# Substitutions in a minibinder against the thioesterase PaaI

The target was the hydroxyphenylacetyl-CoA thioesterase PaaI from Actinomycetes.

Target sequence: MFEADPASRGLGMELLEAAGGSAVVRMTVTAEMVNGHGIAHGGYVFTLADTAFACACNSYGPVTVAAGADISFTAPAQEGDVLTATAHERTRYGRSGIYDVTVMRGETVIAEFRGRSRVIKDTSE

Starting binder sequence: NRLEAFFRADPAYPGKTMSIEVDFEEDDGDTIAIRTIRIYRYDDDGNEILLGELTYTVRYPSASHN

Computed backbone of the complex, before any changes:
């Protein structure tokens, strides 16, 4: 799943863990990701959290996509920051799932994300 | 492209929220995802202020064509 996603590889994302409805993804904020004040664009932080969510919900095998998600930004991220997104399953029910992702810079929470997943194929084939 | 430009228009400052909502449809065995991305913030009274919105479609083909 992760290795087949060119967008995540193009942003320098590194999958550290993915199993059992959990995932950890790391990304360094680059110069291309920041505005004129050196603050990361929200889309890049969102993409990091969304990648961790996707890895977590696809870790069971069935092809699973987002049915919805929200992210709230709680602190700015700057060029050079190393961001870690940690996704955990909250629950699964039928073809649906709920996952929480926290994006951290060290001990600082950068963003909180909740994703709702939907299985669209019963196998990854 | 429009999605990439949309994401770059707004920095990740505290107090902003981005959301995505997906409506699913079926077409000849394929799953059609209609995705709506919204960017908003909350004012001092707690009201949601919409800053931007983008809608687009993704098609997920059926694994088998039967």
């Amino acid at each position: 799943m992760f290795e087949a996603d060119p967008a995540s590889r193009g942003l320098g994302m590194e999958l550290l863990e993915a199993a059992g409805g959990s995932a950890v993804v790391r990304m360094t904020v680059t110069a291309e990701m920041v505005n004129g004040h050196g603050i990361a664009h929200g889309g890049y932080v969102f993409t990091l959290a969304d990648t961790a969510f996707a890895c977590a919900c696809n870790s069971y095998g069935p092809v699973t996509v987002a049915a919805g998600a929200d992210i709230s930004f709680t602190a700015p991220a700057q060029e050079g920051d190393v961001l870690t997104a940690t996704a955990h399953e909250r629950t699964r029910y039928g073809r649906s799932g709920i996952y929480d992702v926290t994006v951290m810079r060290g001990e600082t929470v950068i963003a909180e994300f909740r994703g709702r997943s939907r299985v669209i194929k019963d196998t990854s084939e | 492209n429009r999605l990439e430009a949309f994401f770059r228009a707004d920095p990740a400052y505290p107090g902003k929220t981005m959301s995505i909502e997906v409506d699913f449809e079926e077409d000849d065995g394929d799953t059609i995802a209609i995705r709506t991305i919204r960017i908003y913030r909350y004012d001092d009274d707690g009201n949601e202020i919409l800053l931007g919105e983008l809608t687009y479609t993704v098609r997920y083909p059926s694994a088998s064509h039967n």

All structures and binding effects described here were predicted by computation, and none was measured.

## The binder's loop, helix and flanking strands

The first candidate combined Pro14Arg and Arg35Tyr. In the starting binder, loop residue Pro14 rested against target Thr74, Ala75 and Pro76, while Arg35, on the second strand, only grazed target Ala66. Predicted affinity was lower, and the starting design remained the incumbent. The candidate could not be placed reliably on the target. Loss of the proline's fit was a plausible cause, although neither substitution was tested alone.

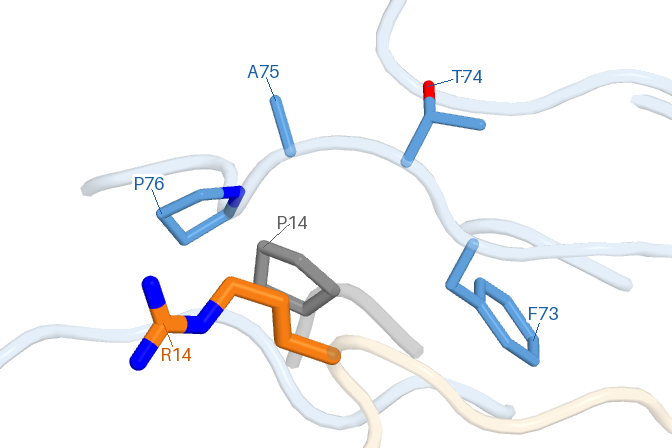
Binder Pro14Arg, with the old side chain in gray, the new one in orange, and target Phe73, Thr74, Ala75 and Pro76 in blue. Dashes in these pictures mark polar contacts in a single prediction; the text counts only contacts that most of the models share.

Arg8His and Phe24Tyr came next. Arg8, in the binder's first helix, hydrogen-bonded to target Tyr44 and, through its backbone, to His41; Phe24, on the first strand, lay against target Val65, Ala67 and Arg118. Computed binding went down, and the pair was dropped. No dependable binding mode emerged. Histidine may have lacked arginine's reach, or the added hydroxyl may have suited a largely nonpolar patch poorly.

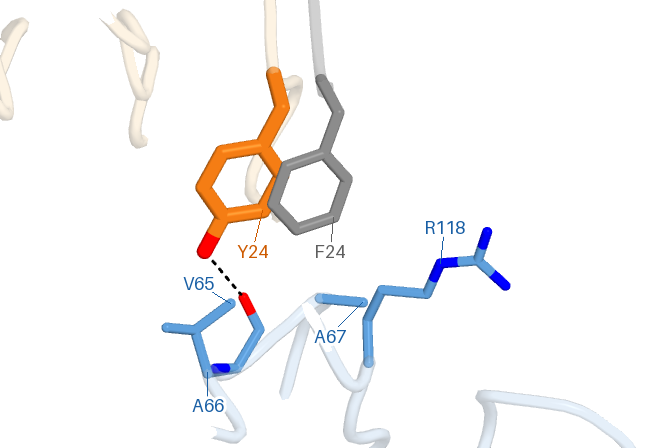
Binder Phe24Tyr beside target Val65, Ala66, Ala67 and Arg118.

Phe7Leu and Met18Ile altered two hydrophobic residues. Helical Phe7 contacted target Gly43 and Phe46, and Met18, on the first strand, sat among target Gly42, Phe46, Ile71 and Phe73. The pair was predicted to be tolerated, with no clear gain, so the incumbent stayed. Ile18 reproduced the methionine's contacts, whereas Leu7 kept only target Gly43, and binder Tyr13 lost its hydrogen bond to target Asn35. Preserving nonpolar character apparently sufficed.

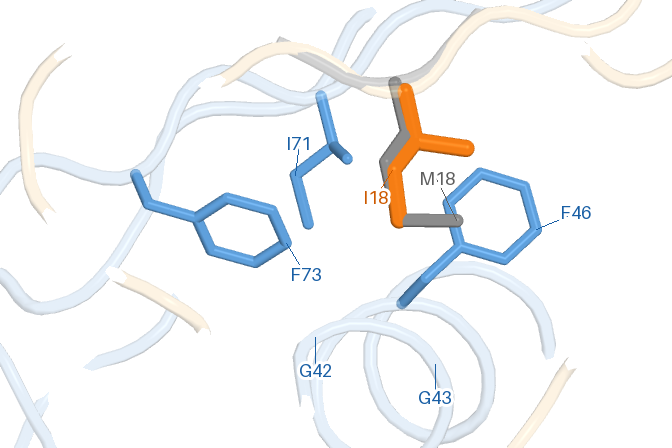
Binder Met18Ile among target Gly42, Gly43, Phe46, Ile71 and Phe73.

Ala12Arg was paired with Tyr60Val. Loop residue Ala12 made a backbone hydrogen bond with target Ala40 and touched Phe73, while Tyr60, on the third strand, covered target Val65 and Ile120. This candidate was predicted to bind far worse and was discarded. Its position on the target was uncertain. Arginine may have crowded a site suited to alanine, and valine may have been too short to replace the aromatic ring.

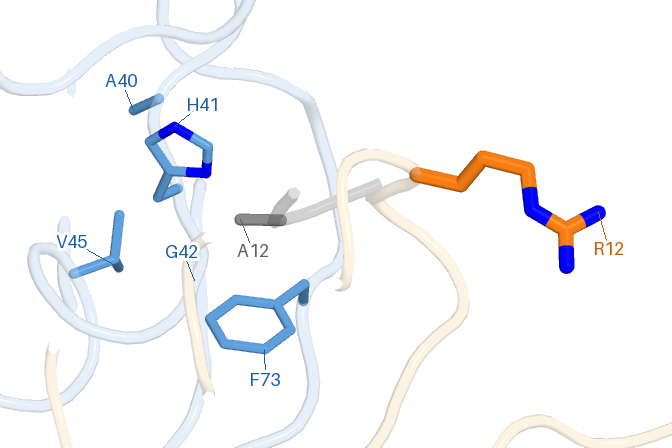
Binder Ala12Arg, laid onto the earlier design's pose, near target Ala40, His41, Gly42, Val45 and Phe73.

Asp10Val and Tyr13Glu both fell in the binder's loop. Asp10 shared a backbone hydrogen bond with target Gly42, and Tyr13 bonded to target Asn35 and leaned on Ile39. Predicted affinity was much higher, making this candidate the incumbent. Val10 kept the backbone bond, but Glu13 only brushed target Ile39 and Phe73. Binder Ala12 and Thr17 gained packing against target Val45 and Ser72, respectively, while binder Pro14 left target Pro76 and binder Gly15 lost its backbone bond to target Phe73. The loop may have settled more favorably, though the contacts explained neither the size of the gain nor which substitution supplied it.

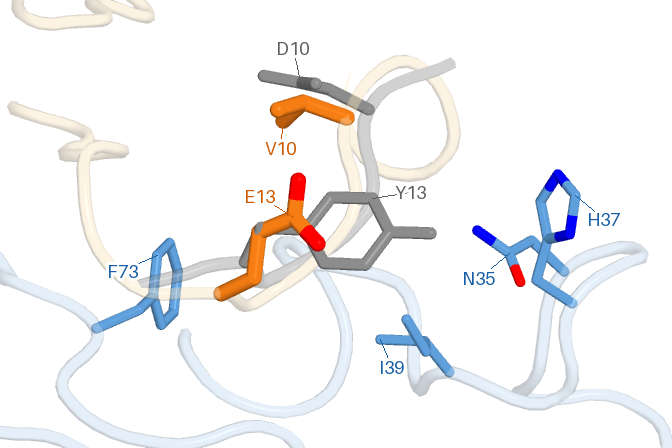
Binder Tyr13Glu and Asp10Val with target Asn35, His37, Ile39 and Phe73.

## The paired strands

Met18Arg replaced the binder side chain lodged among target Gly42, Phe46, Ile71 and Phe73, at a position whose backbone paired with that of Ile71. Computed binding fell sharply, so methionine was retained. No trustworthy arrangement of the complex was obtained. Since isoleucine had been tolerated here, the likely problem was burial of a long, charged side chain in a hydrophobic site.

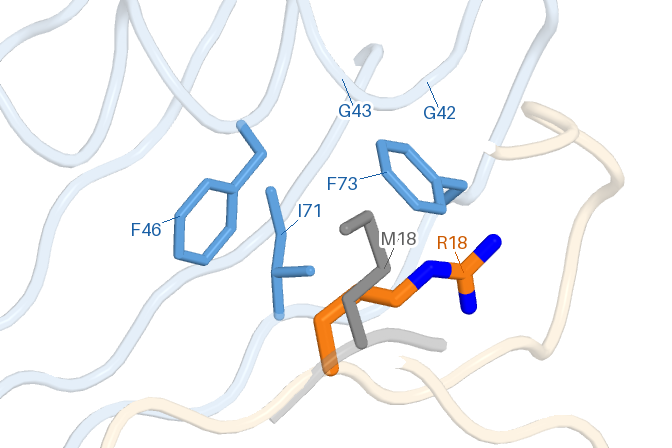
Binder Met18Arg among target Gly42, Phe46, Ile71 and Phe73.

Lys16Ala shortened a residue at the start of the binder's first strand that both packed against target Phe73 and hydrogen-bonded to its backbone. The substitution was predicted to be damaging and was not kept. Ala16 retained only the backbone bond. Binder Val10 gained contact with target Gly42 and Phe73, but binder Ala12 lost its links to target Ala40 and Val45, and binder Pro14 left target Ala75. A side chain longer than alanine's may have helped position the adjoining loop.

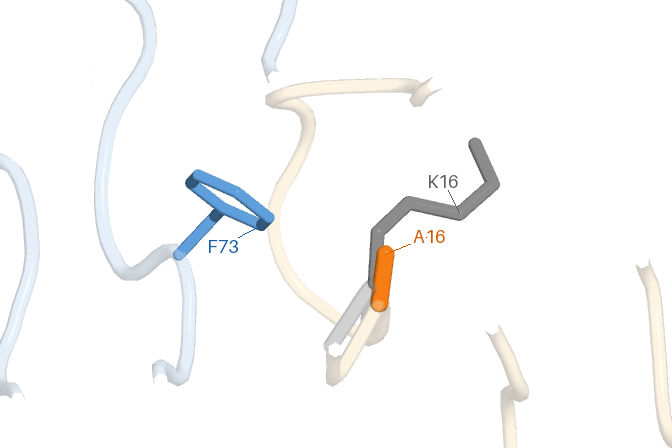
Binder Lys16Ala next to target Phe73.

Farther along the strand, Ile20Leu changed a residue that touched target Phe46 and paired with the backbone of target Ala69. The candidate was predicted to bind better and became the incumbent. Leu20 preserved the pairing and now lay against target Gly68 and Ala69, while binder Phe7 lost contact with target Phe46. Moving the side-chain branch away from the backbone probably gave a closer fit over these small target residues.

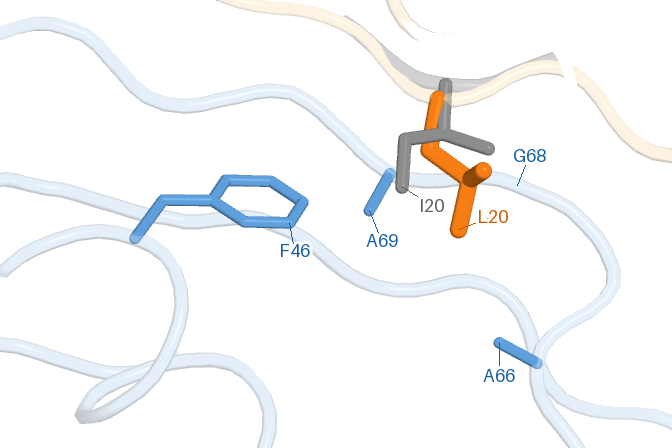
Binder Ile20Leu with target Phe46, Ala66, Gly68 and Ala69.

Val22Lys altered the next binder residue on that face of the strand, which rested on target Ala67. Predicted affinity was far lower, and valine stayed. The candidate had no well-defined placement. Lysine presumably brought an uncompensated charge to a small nonpolar contact, and it also favors strand geometry less than valine does.

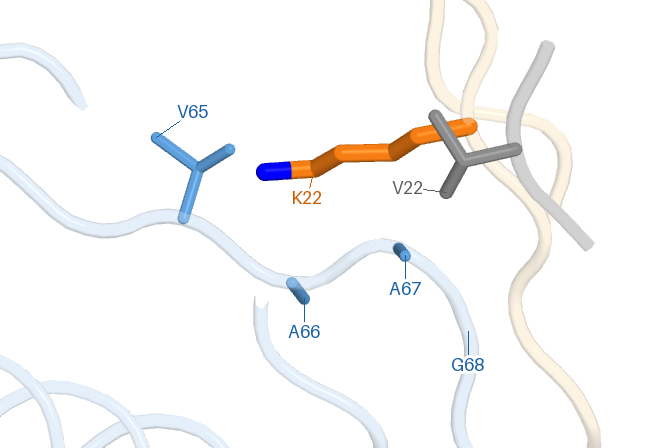
Binder Val22Lys opposite target Val65, Ala66, Ala67 and Gly68.

Val10Thr and Leu20Tyr were tested together. Val10 held the loop's backbone bond to target Gly42, and Leu20 covered target Gly68 and Ala69. Computed binding went down, leaving the incumbent in place. Thr10 kept its bond, while Tyr20 retained leucine's contacts, reached target Phe46, Asp50 and Ala66, and hydrogen-bonded to Asp50. Binder Ser19, Glu21 and Val22 also gained interactions with target Asp70, Arg116 and Ala67, respectively. These additions did not explain the decline; stripping water from the hydroxyl and carboxylate may have cost more than their bond returned.

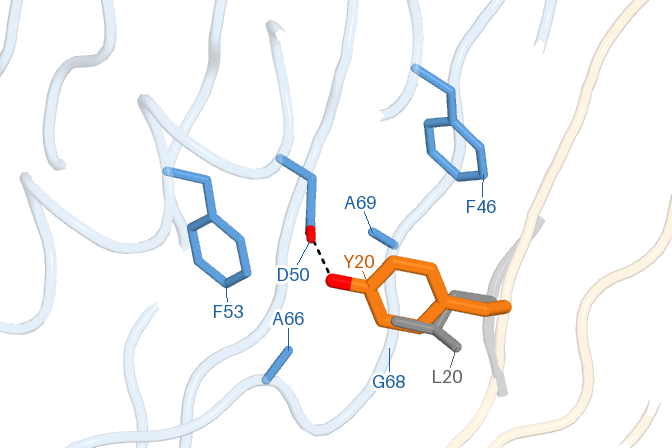
Binder Leu20Tyr near target Phe46, Asp50, Phe53, Gly68 and Ala69.

## The helix, the loop and the adjoining strand

Arg8Lys was combined with Met18Ile. In the incumbent, Arg8 packed against and hydrogen-bonded to target His41 and Tyr44 and also bonded to the backbone of target Glu32. Met18 contacted target Gly42, Gly43, Phe46, Ile71 and Phe73. Predicted affinity was essentially unchanged, and neither substitution was adopted. Lys8 kept only the interactions with target His41, and Ile18 lost only target Gly43. Arginine's additional hydrogen bonds therefore seemed dispensable, at least with another long, positive residue in its place.

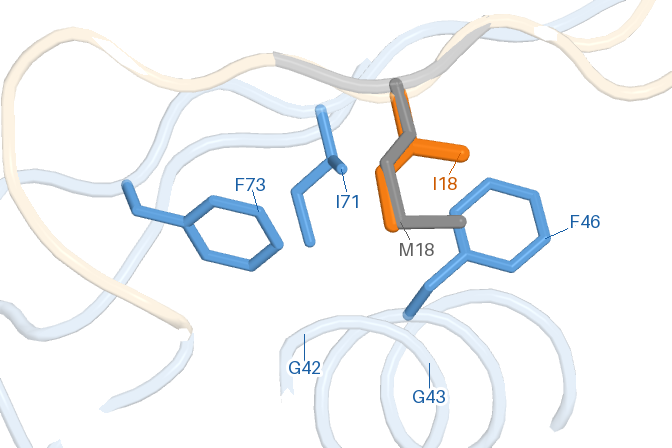
Binder Met18Ile with target Gly42, Gly43, Phe46, Ile71 and Phe73.

Another candidate carried Val10Glu and Thr17Arg. Val10 engaged target Gly42 through its backbone, and Thr17, on the first strand, sat against target Ser72. The pair was predicted to be advantageous and was carried forward in a new incumbent. Glu10 maintained the backbone bond, Arg17 formed a salt bridge with target Asp70, and binder Pro11 gained contact with target Ile39. Charge pairing across the strands was the most evident explanation, but its contribution could not be separated from that of Glu10.

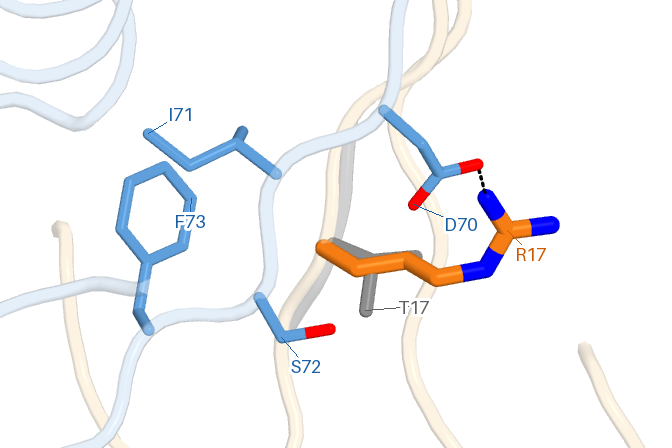
Binder Thr17Arg across from target Asp70, Ile71, Ser72 and Phe73.

Lys16Asn returned to the binder residue that met target Phe73 through both packing and a backbone bond. Computed binding held about level, and lysine was retained. Asn16 kept the bond without the packing, while binder Pro14 regained target Pro76 and binder Gly15 regained its bond to target Phe73. Alanine and asparagine had both lost the packing, so their different outcomes more likely reflected how the neighboring loop settled.

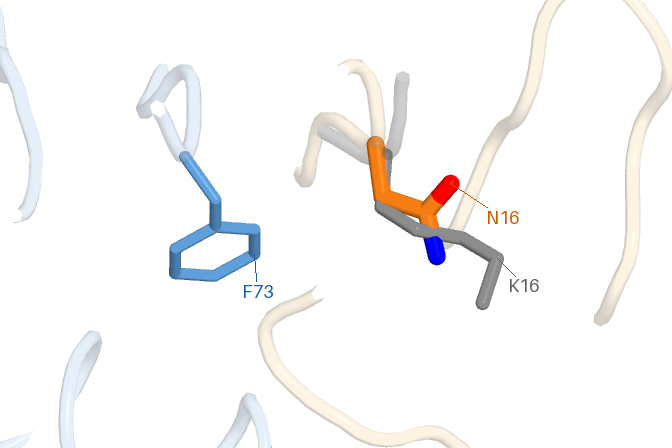
Binder Lys16Asn beside target Phe73.

Leu3His and Pro11Val changed the binder's helix and loop, respectively. Leu3 made only glancing contact with target Asp5, and Pro11 lay on target Ile39. The candidate was predicted to bind worse and was set aside. His3 had no persistent target contact, whereas Val11 touched target Asn35 and Ile39. Binder Pro14 gained target Pro76, and binder Lys16 no longer packed against target Phe73. These shifts offered no clear explanation, although removing proline may have loosened the loop, or histidine may have weakened the helix.

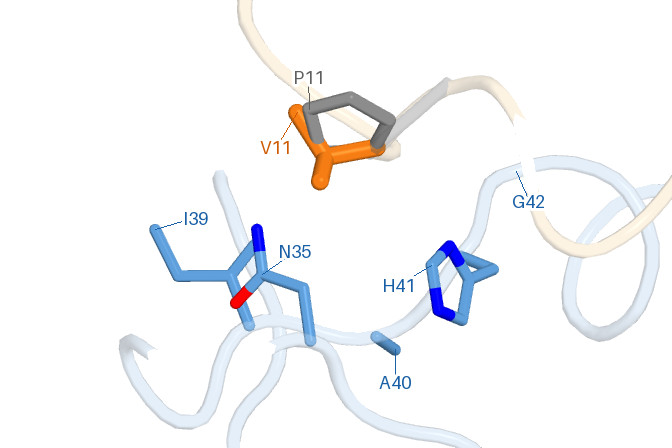
Binder Pro11Val near target Asn35, Ile39, Ala40, His41 and Gly42.

Glu13Lys was introduced with Leu20Tyr. Loop residue Glu13 skimmed target Ile39 and Phe73, and Leu20 sat over target Gly68 and Ala69. The combination was predicted to be severely damaging, and the incumbent stood. Lys13 lightly touched target Phe73 and Pro76. Tyr20 again bonded to target Asp50, with the same added contacts along the strand. Both candidates containing Tyr20 had thus declined, casting suspicion on that residue. The steeper fall here suggested a further cost of charge reversal at position 13, though neither effect was isolated.

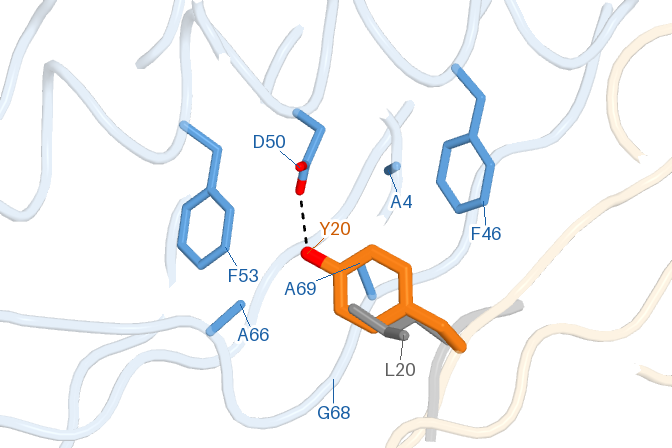
Binder Leu20Tyr with target Ala4, Phe46, Asp50, Phe53, Gly68 and Ala69.

Arg8Asp and Arg17Glu reversed two binder charges. Arg8 engaged target Glu32, His41 and Tyr44, and Arg17 paired with target Asp70. Predicted affinity was lower, so both arginines stayed. Asp8 held only target His41, and Glu17 exchanged the salt bridge for a hydrogen bond and packing with target Ser72. Binder Phe7 lost its backbone bond to target Gly43, and binder Lys16 its packing against target Phe73. Repulsion from target Glu32, Asp70 or both was a reasonable inference.

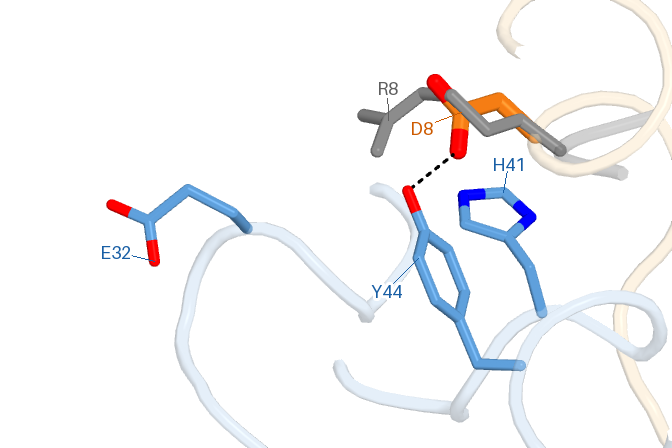
Binder Arg8Asp facing target Glu32, His41 and Tyr44.

## The whole interface

The best design overall was the incumbent established by Val10Glu and Thr17Arg. It differed from the start by Asp10Glu, Tyr13Glu, Thr17Arg and Ile20Leu, and was predicted to bind far better, with a confidently modelled interface.

Final binder sequence: NRLEAFFRAEPAEPGKRMSLEVDFEEDDGDTIAIRTIRIYRYDDDGNEILLGELTYTVRYPSASHN

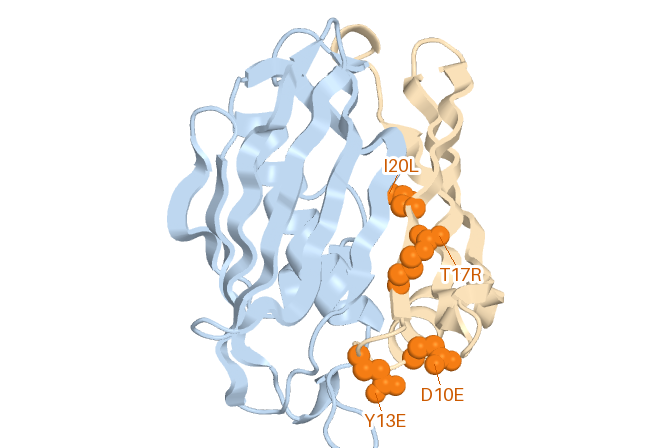
The final complex, with the target in pale blue, the binder in pale orange and the side chains that differ from the start as orange spheres.

The predictions favored a binder strand paired with the target backbone from Ala69 to Phe73 and bearing a row of nonpolar side chains: methionine or isoleucine at position 18, leucine at 20 and valine at 22. Binder Phe24 and Tyr60 extended this surface around target Val65. Arginine at 17, opposite target Asp70, and arginine or lysine at 8 were also favored, although all of these last positions were changed only alongside others. In the loop, position 10 kept its backbone bond with varied side chains, while the best model had prolines at 11 and 14, a small residue at 12 and glutamate at 13. Lysine or asparagine suited position 16.

Single substitutions argued most directly against positive charge at binder positions 18 and 22 and alanine at 16. Paired substitutions more tentatively disfavored tyrosine at 20, arginine at 12, lysine at 13 and acidic residues at 8 and 17. Overall, predicted affinity appeared to depend more on matching side-chain shape and charge to each site than on adding contacts.